The binder in this run covered a mostly helical patch of an HTH HARE-type domain-containing protein from Eubacteriales, where aromatic, aliphatic and polar side chains sit beside a short loop. All structures and effects on binding here were computed, and none was measured.

Target sequence: MSEFDQFLDIQREIAEATLKIIDKYKGEEAPKKQRTYKLNLVEDILRSAGKPLHISEIIEIAERRFNVTLERDSIVSALVKKVKVGQKFIRTAPNTFSLKKGDGHD

Starting nanobody (VHH): QVQLQESGGGLVQPGGSLRLSCAASGTTFSDNFTGWYRQAPGKERELVASINLDGVISYAESVEGRFTISRDNVKNTLYLQMNSLKPEDTAMYYCRDYSETSWGQGTQVTVSS

The two are predicted to dock like this:
Amino acid sequence: MSEFDQFLDIQREIAEATLKIIDKYKGEEAPKKQRTYKLNLVEDILRSAGKPLHISEIIEIAERRFNVTLERDSIVSALVKKVKVGQKFIRTAPNTFSLKKGDGHD
Amino acid sequence: QVQLQESGGGLVQPGGSLRLSCAASGTTFSDNFTGWYRQAPGKERELVASINLDGVISYAESVEGRFTISRDNVKNTLYLQMNSLKPEDTAMYYCRDYSETSWGQGTQVTVSS
């Protein structure tokens, strides 16, 4: 398989993910979310830590504790989106995240 | 709709054993990232054991060698075999399905002399 074919395969995957998001917003019945586990995992990692973690620490814990590989750019993009809409996560420093539960009392 | 029902908790002496079960309806565990969490009074909910999407099993360091997670795909049931129980294992134990945001109601495990 050529490098160009591999590039096209990746672009197809991105496009399919985008179409699923569009379908959700167009009022179609939302399918069961079968691949949102990565953000749920990050939430659980942060909850167990009870403190802000740098993205490198989150990725290391995901591999060590769960044998899950989180791709850095993908997961950072997803977290930043949640932070911007005020859902579940806050950014406390560059590439450093915690749960939105107040001032870290938990 | 997805429903998770934990059972098998109870009161046990230190060194004892319990087997927790989590029956699922509305989902099939064989396709899911699943696991067990526990929450002691006044503490955060913490990972005990998990089976990821590739079927790889992972344990918290505090339970490694004492607990065994397994899954019966025919019965659609997740298990946690807990051996050599210690007082610090006392907690409410929860079944988790990572493809959903839902939690079960939990089953209480109490280890006391």

Numbering runs sequentially along each chain, with no antibody scheme. Each design was built on the best one so far, called the template. The first template was the starting nanobody, which the model could not place confidently on the target.

## Design 1

N52T/S58Y in CDR2, together with Y98D in CDR3, gave a predicted loss. Neither this design nor the template had a dependable binding mode, so contacts could not explain the difference.

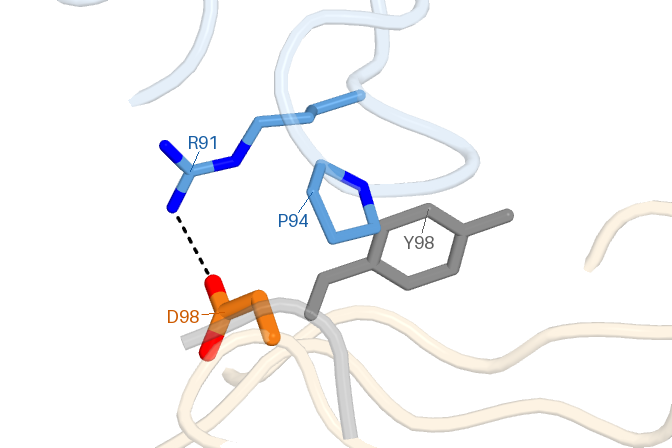
Y98D near target R91 and P94, with the old binder laid onto the new pose; in the close-ups, old side chains are gray, new ones orange and target residues blue. These views use one predicted model apiece and draw its polar contacts as dashes; the description keeps to bonds found in a majority of the models.

## Design 2

T27E/S50K/Y98G, one change in each CDR, underperformed in silico. It added charges to CDR1 and CDR2 and removed an aromatic ring from CDR3, but the docking remained too uncertain to interpret.

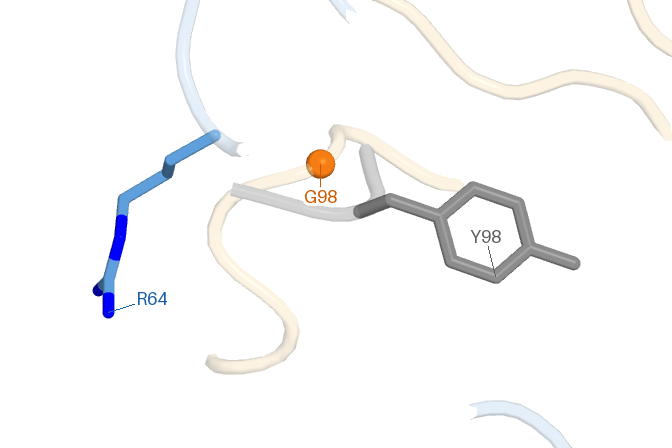
Y98G near target R64, with the old binder laid onto the new pose.

## Design 3

F33Y/R96F/D97M was predicted to bind worse. The CDR1 ring gained a hydroxyl and two charged CDR3 residues became hydrophobic, without the nanobody finding a convincing position.

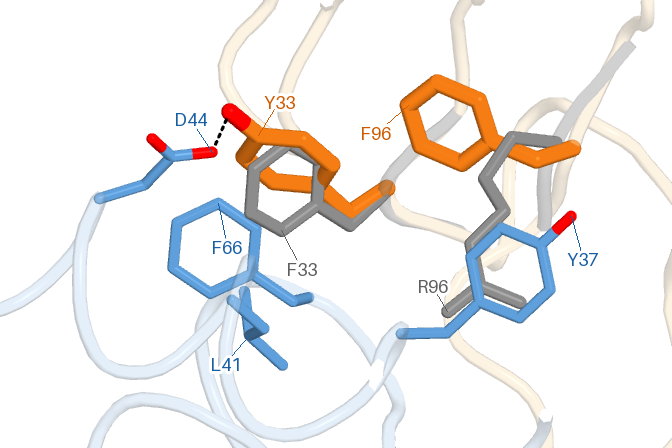
F33Y and R96F near target Y37, L41, D44 and F66, with the old binder laid onto the new pose.

## Design 4

N32W/N52T/Y98R was predicted to destabilize the complex. A bulky ring in CDR1, a branched side chain in CDR2 and a positive charge in CDR3 still left no reliable contacts to examine.

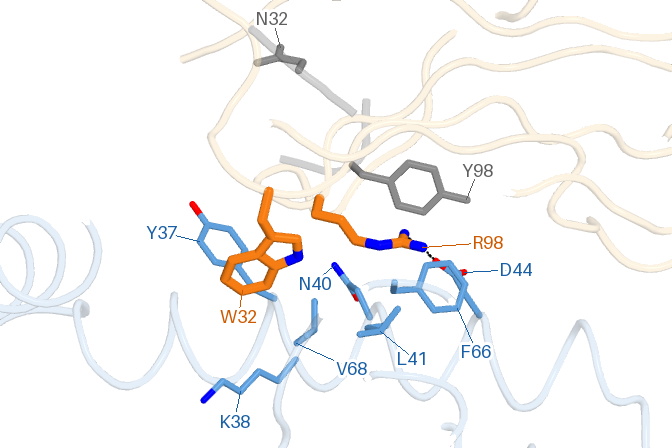
Y98R and N32W with target residues including Y37, N40, D44 and F66.

## Design 5

For L53R/R96S/E100D, the result was a predicted loss. These changes added an arginine to CDR2, removed one from CDR3 and shortened an acidic side chain. The placement stayed unresolved, as did the cause of the loss.

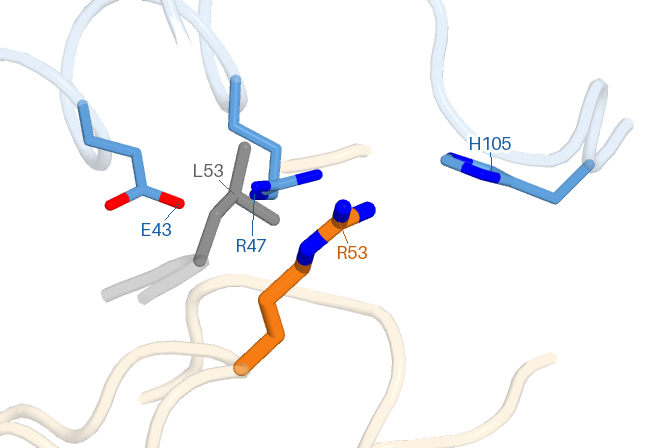
L53R near target E43, R47 and H105, with the old binder laid onto the new pose.

## Design 6

S58D/Y59W/R96I underperformed in silico. CDR2 gained an acid and a larger ring while CDR3 lost a positive charge, and the model again offered no trustworthy interface. The starting sequence remained the template.

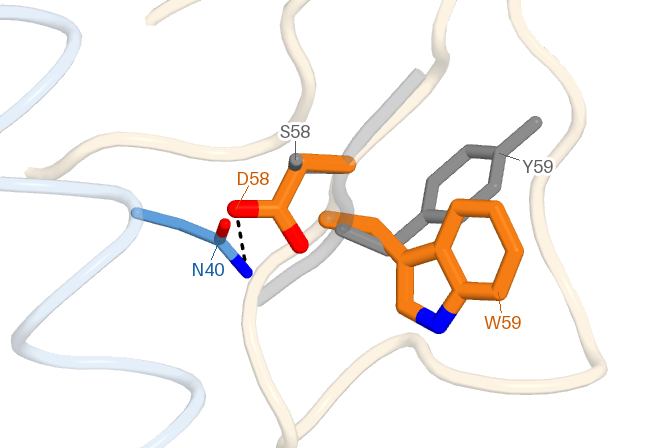
S58D and Y59W near target N40, with the old binder laid onto the new pose.

## Design 7

L53R/S99N/T101N was predicted to bind better and became the template. The nanobody now had a defined position, with its CDR3 against a target helix: binder N99 rested on target Y37, and binder N101 on target N40. In CDR2, R53 only grazed target Q34.

Asparagine is compact and polar, and its flat amide can lie against a ring or another amide, which may suit this partly polar surface. The three changes arrived together, however, so none could be credited individually.

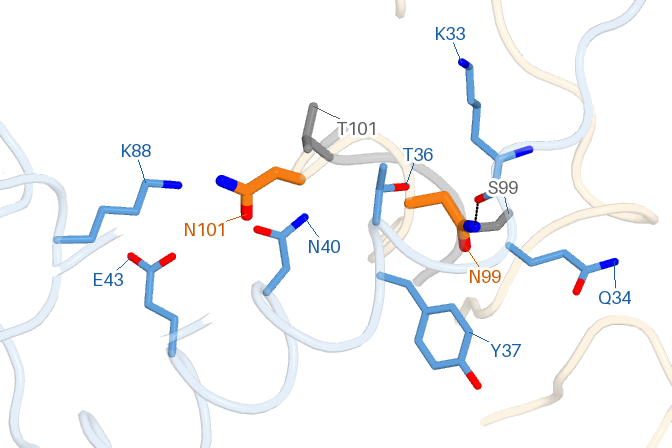
S99N and T101N with target residues including K33, Y37 and N40.

## Design 8

S50F/N99G/N101Y produced a large predicted loss. In the template, binder S50 had lightly brushed target F66, while the two asparagines lay against target Y37 and N40. After the changes, the model could no longer place the nanobody with confidence. The new rings may have crowded the interface, or glycine may have loosened CDR3.

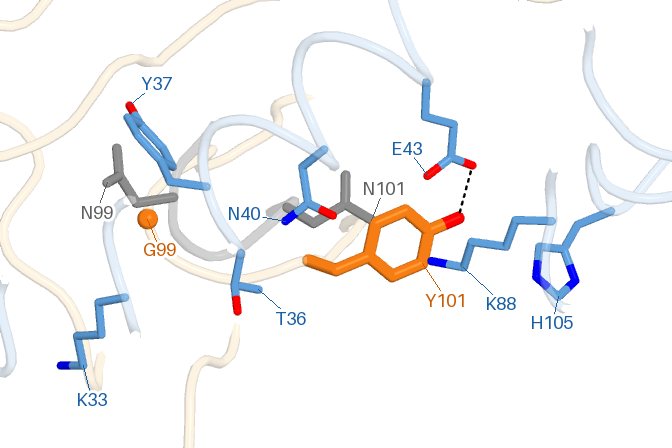
N101Y and N99G with target residues including Y37, N40 and E43.

## Design 9

Y98W, alone in CDR3, gave a large predicted gain and was carried forward. The tyrosine had contacted target Y37, N40, L41 and D44, with its backbone hydrogen-bonded to N40. Tryptophan kept that bond and the packing against Y37, N40 and L41. It also reached target F66 and formed a hydrogen bond to D44.

The likely explanation is that indole suits both sides of this site. Its broad face can cover the hydrophobic patch, while its NH can donate a hydrogen bond to the neighboring carboxylate.

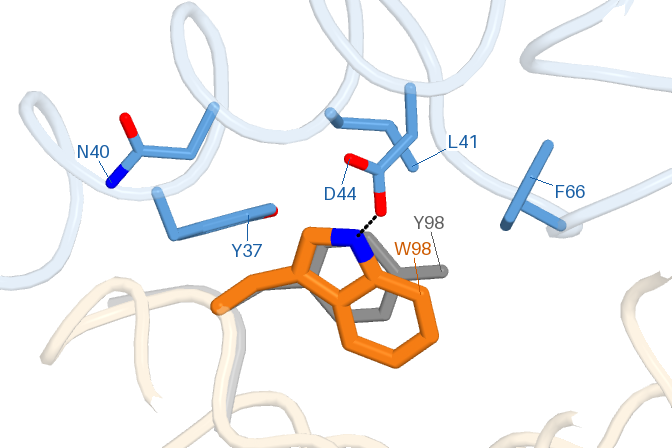
Y98W with target Y37, N40, L41, D44 and F66.

## Design 10

S50L/N99L/N101I was predicted to bind far worse. In the template, binder N99 lay on target Y37 and hydrogen-bonded to the backbone of target K33, binder N101 met target N40, and binder S50 just reached target F66. With aliphatic side chains at all three positions, the defined binding mode disappeared.

Leucine cannot reproduce an amide's hydrogen bond. Together with design 8, this suggested that at least one of these positions needed its small polar residue.

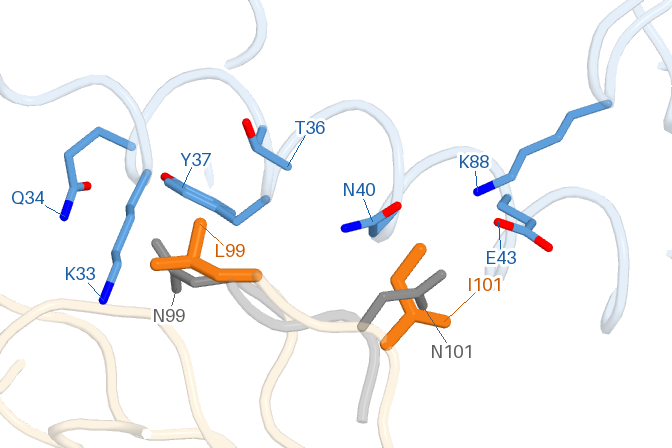
N99L and N101I near target K33, Y37 and N40, with the variant laid onto the earlier design's pose.

## Design 11

S58F in CDR2 was predicted to destabilize the complex, so the template kept its serine. That serine had hydrogen-bonded to the backbone of target R65 and sat against target F66. Phenylalanine contacted both residues but lost the bond. In this setting, the added packing apparently did not make up for the missing polar anchor.

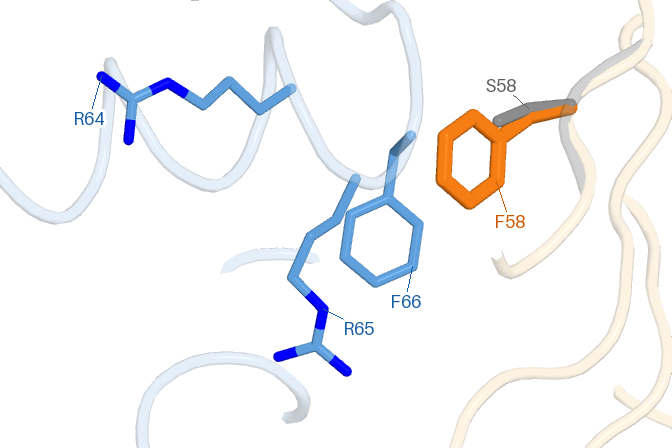
S58F with target R64, R65 and F66.

## Design 12

R53K/W98L/N101S underperformed in silico. Binder L98 retained contact with target Y37 and N40, including the hydrogen bond from its own backbone, but lost the packing on L41 and F66 and the bond to D44. Binder K53 and S101 no longer held contacts with target Q34 and N40, respectively.

The nanobody also shifted, and its R96 lost a salt bridge to target D44. Removing the indole was a plausible cause, though the other two changes may have contributed.

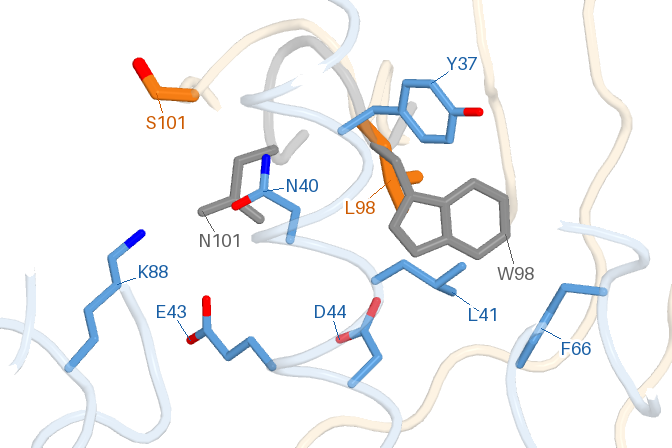
W98L and N101S with target residues including N40, L41, D44 and F66.

## Design 13

E100S in CDR3 left predicted binding essentially unchanged and was not kept. The glutamate's salt bridge to target K33 disappeared, and serine made no lasting contact. Binder D31 in CDR1 paired with K33 instead, which may explain why the glutamate was dispensable.

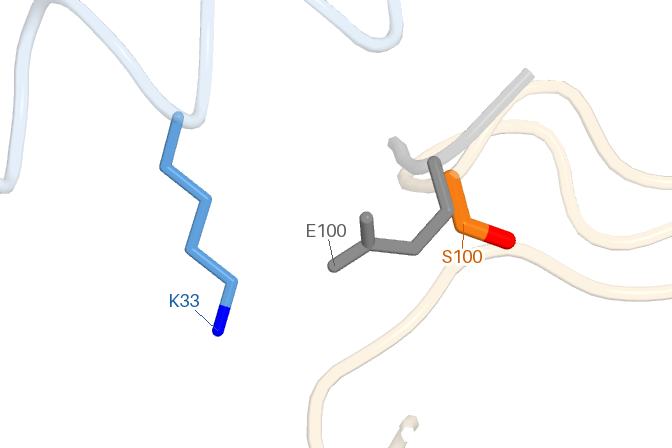
E100S with target K33.

## Design 14

With S30R in CDR1, the design performed about as well as the template in silico. Neither side chain engaged the target consistently. Elsewhere, the backbone of binder I57 gained a hydrogen bond to target N67, with no evident benefit. The template stayed the same.

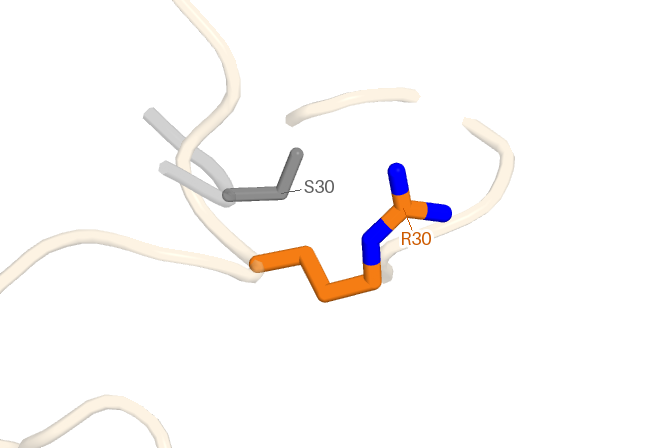
S30R, with no target residue close enough to be drawn.

## Design 15

D31L/R96N/W98I was predicted to destabilize the complex severely. Binder D31 had no persistent contact, but R96 had supplied the salt bridge to target D44, and W98 had bonded to D44 while covering the hydrophobic patch. The variant had no reliable placement, probably because the charge and the indole were removed together.

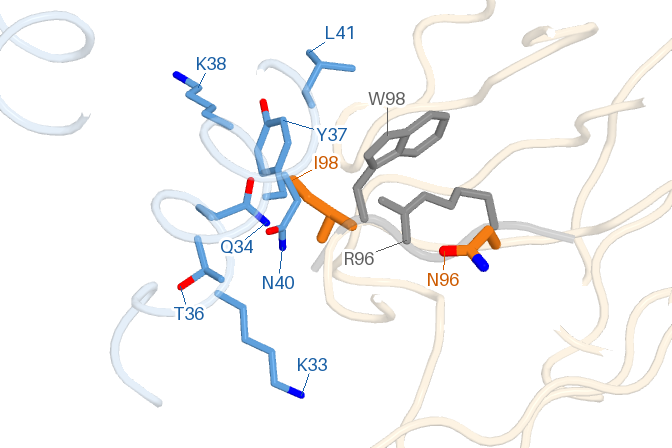
W98I and R96N near target Y37, N40 and L41, with the variant laid onto the earlier design's pose.

## Design 16

S30R/F33L/S58F outperformed the template in silico and replaced it. In CDR1, L33 contacted the same target residues as the phenylalanine had (Y37, L41, F66 and V68), while R30 stayed out of the interface. Binder F58 lay against target R65, giving up the serine's hydrogen bond and its contact with F66.

This time, binder S50 took over the bond to the R65 backbone, and binder N52 gained one to the backbone of target N67. The nanobody's own framework Y37 lost a hydrogen bond to target D44.

Since S30R alone had been neutral and S58F alone unfavorable, the smaller L33 may have let CDR2 settle differently against the target. F33L was never tested alone, so the predicted gain belonged to the combination.

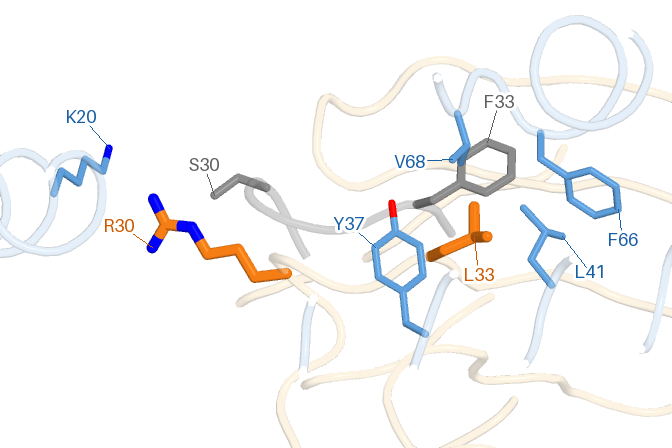
F33L and S30R with target residues including Y37, L41, F66 and V68.

## What the predictions favor

Design 16 was the best overall, carrying S30R/F33L/L53R/S58F/Y98W/S99N/T101N. It had a confidently modelled interface and was predicted to bind far better than the starting nanobody.

Final sequence: QVQLQESGGGLVQPGGSLRLSCAASGTTFRDNLTGWYRQAPGKERELVASINRDGVIFYAESVEGRFTISRDNVKNTLYLQMNSLKPEDTAMYYCRDWNENSWGQGTQVTVSS

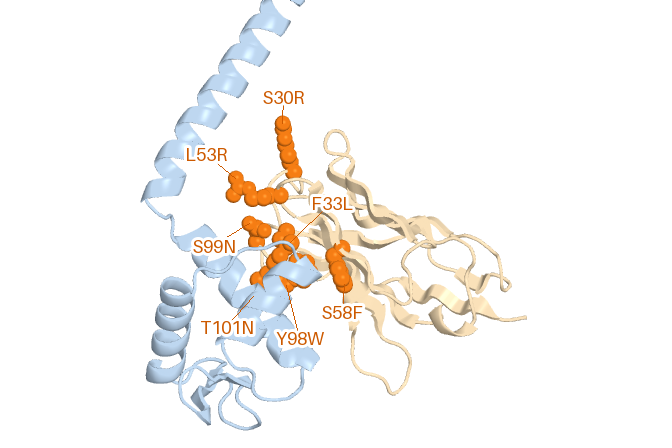
The final complex, with the target in pale blue, the binder in pale orange and side chains that differ from the start as orange spheres.

The predictions favor hydrophobic coverage of target Y37, L41, F66 and V68, with polar partners around the edge. The clearest preference is for tryptophan at binder position 98, which in the final model packed on target N40, L41 and F66 and hydrogen-bonded to N40 and D44. Beside it, binder R96 supplied a positive charge for D44, and leucine was large enough at binder position 33 to cover the patch.

Along the helix, the models favor compact amides at binder positions 99 and 101, facing target Y37 and N40. Across the site, small polar residues at binder positions 50 and 52 reached the backbones of target R65 and N67. Framework L47 added packing on target R65 and F66, binder V56 on N67, and binder F58 on R65. Binder positions 30 and 100 appeared tolerant.

The predictions argue against aliphatic replacements for W98, removing the charge at 96, and making positions 50, 99 and 101 bulky or hydrophobic, although that evidence came from combined changes. They also caution against giving up the hydrogen bond to the target's R65 backbone unless another binder residue can supply it.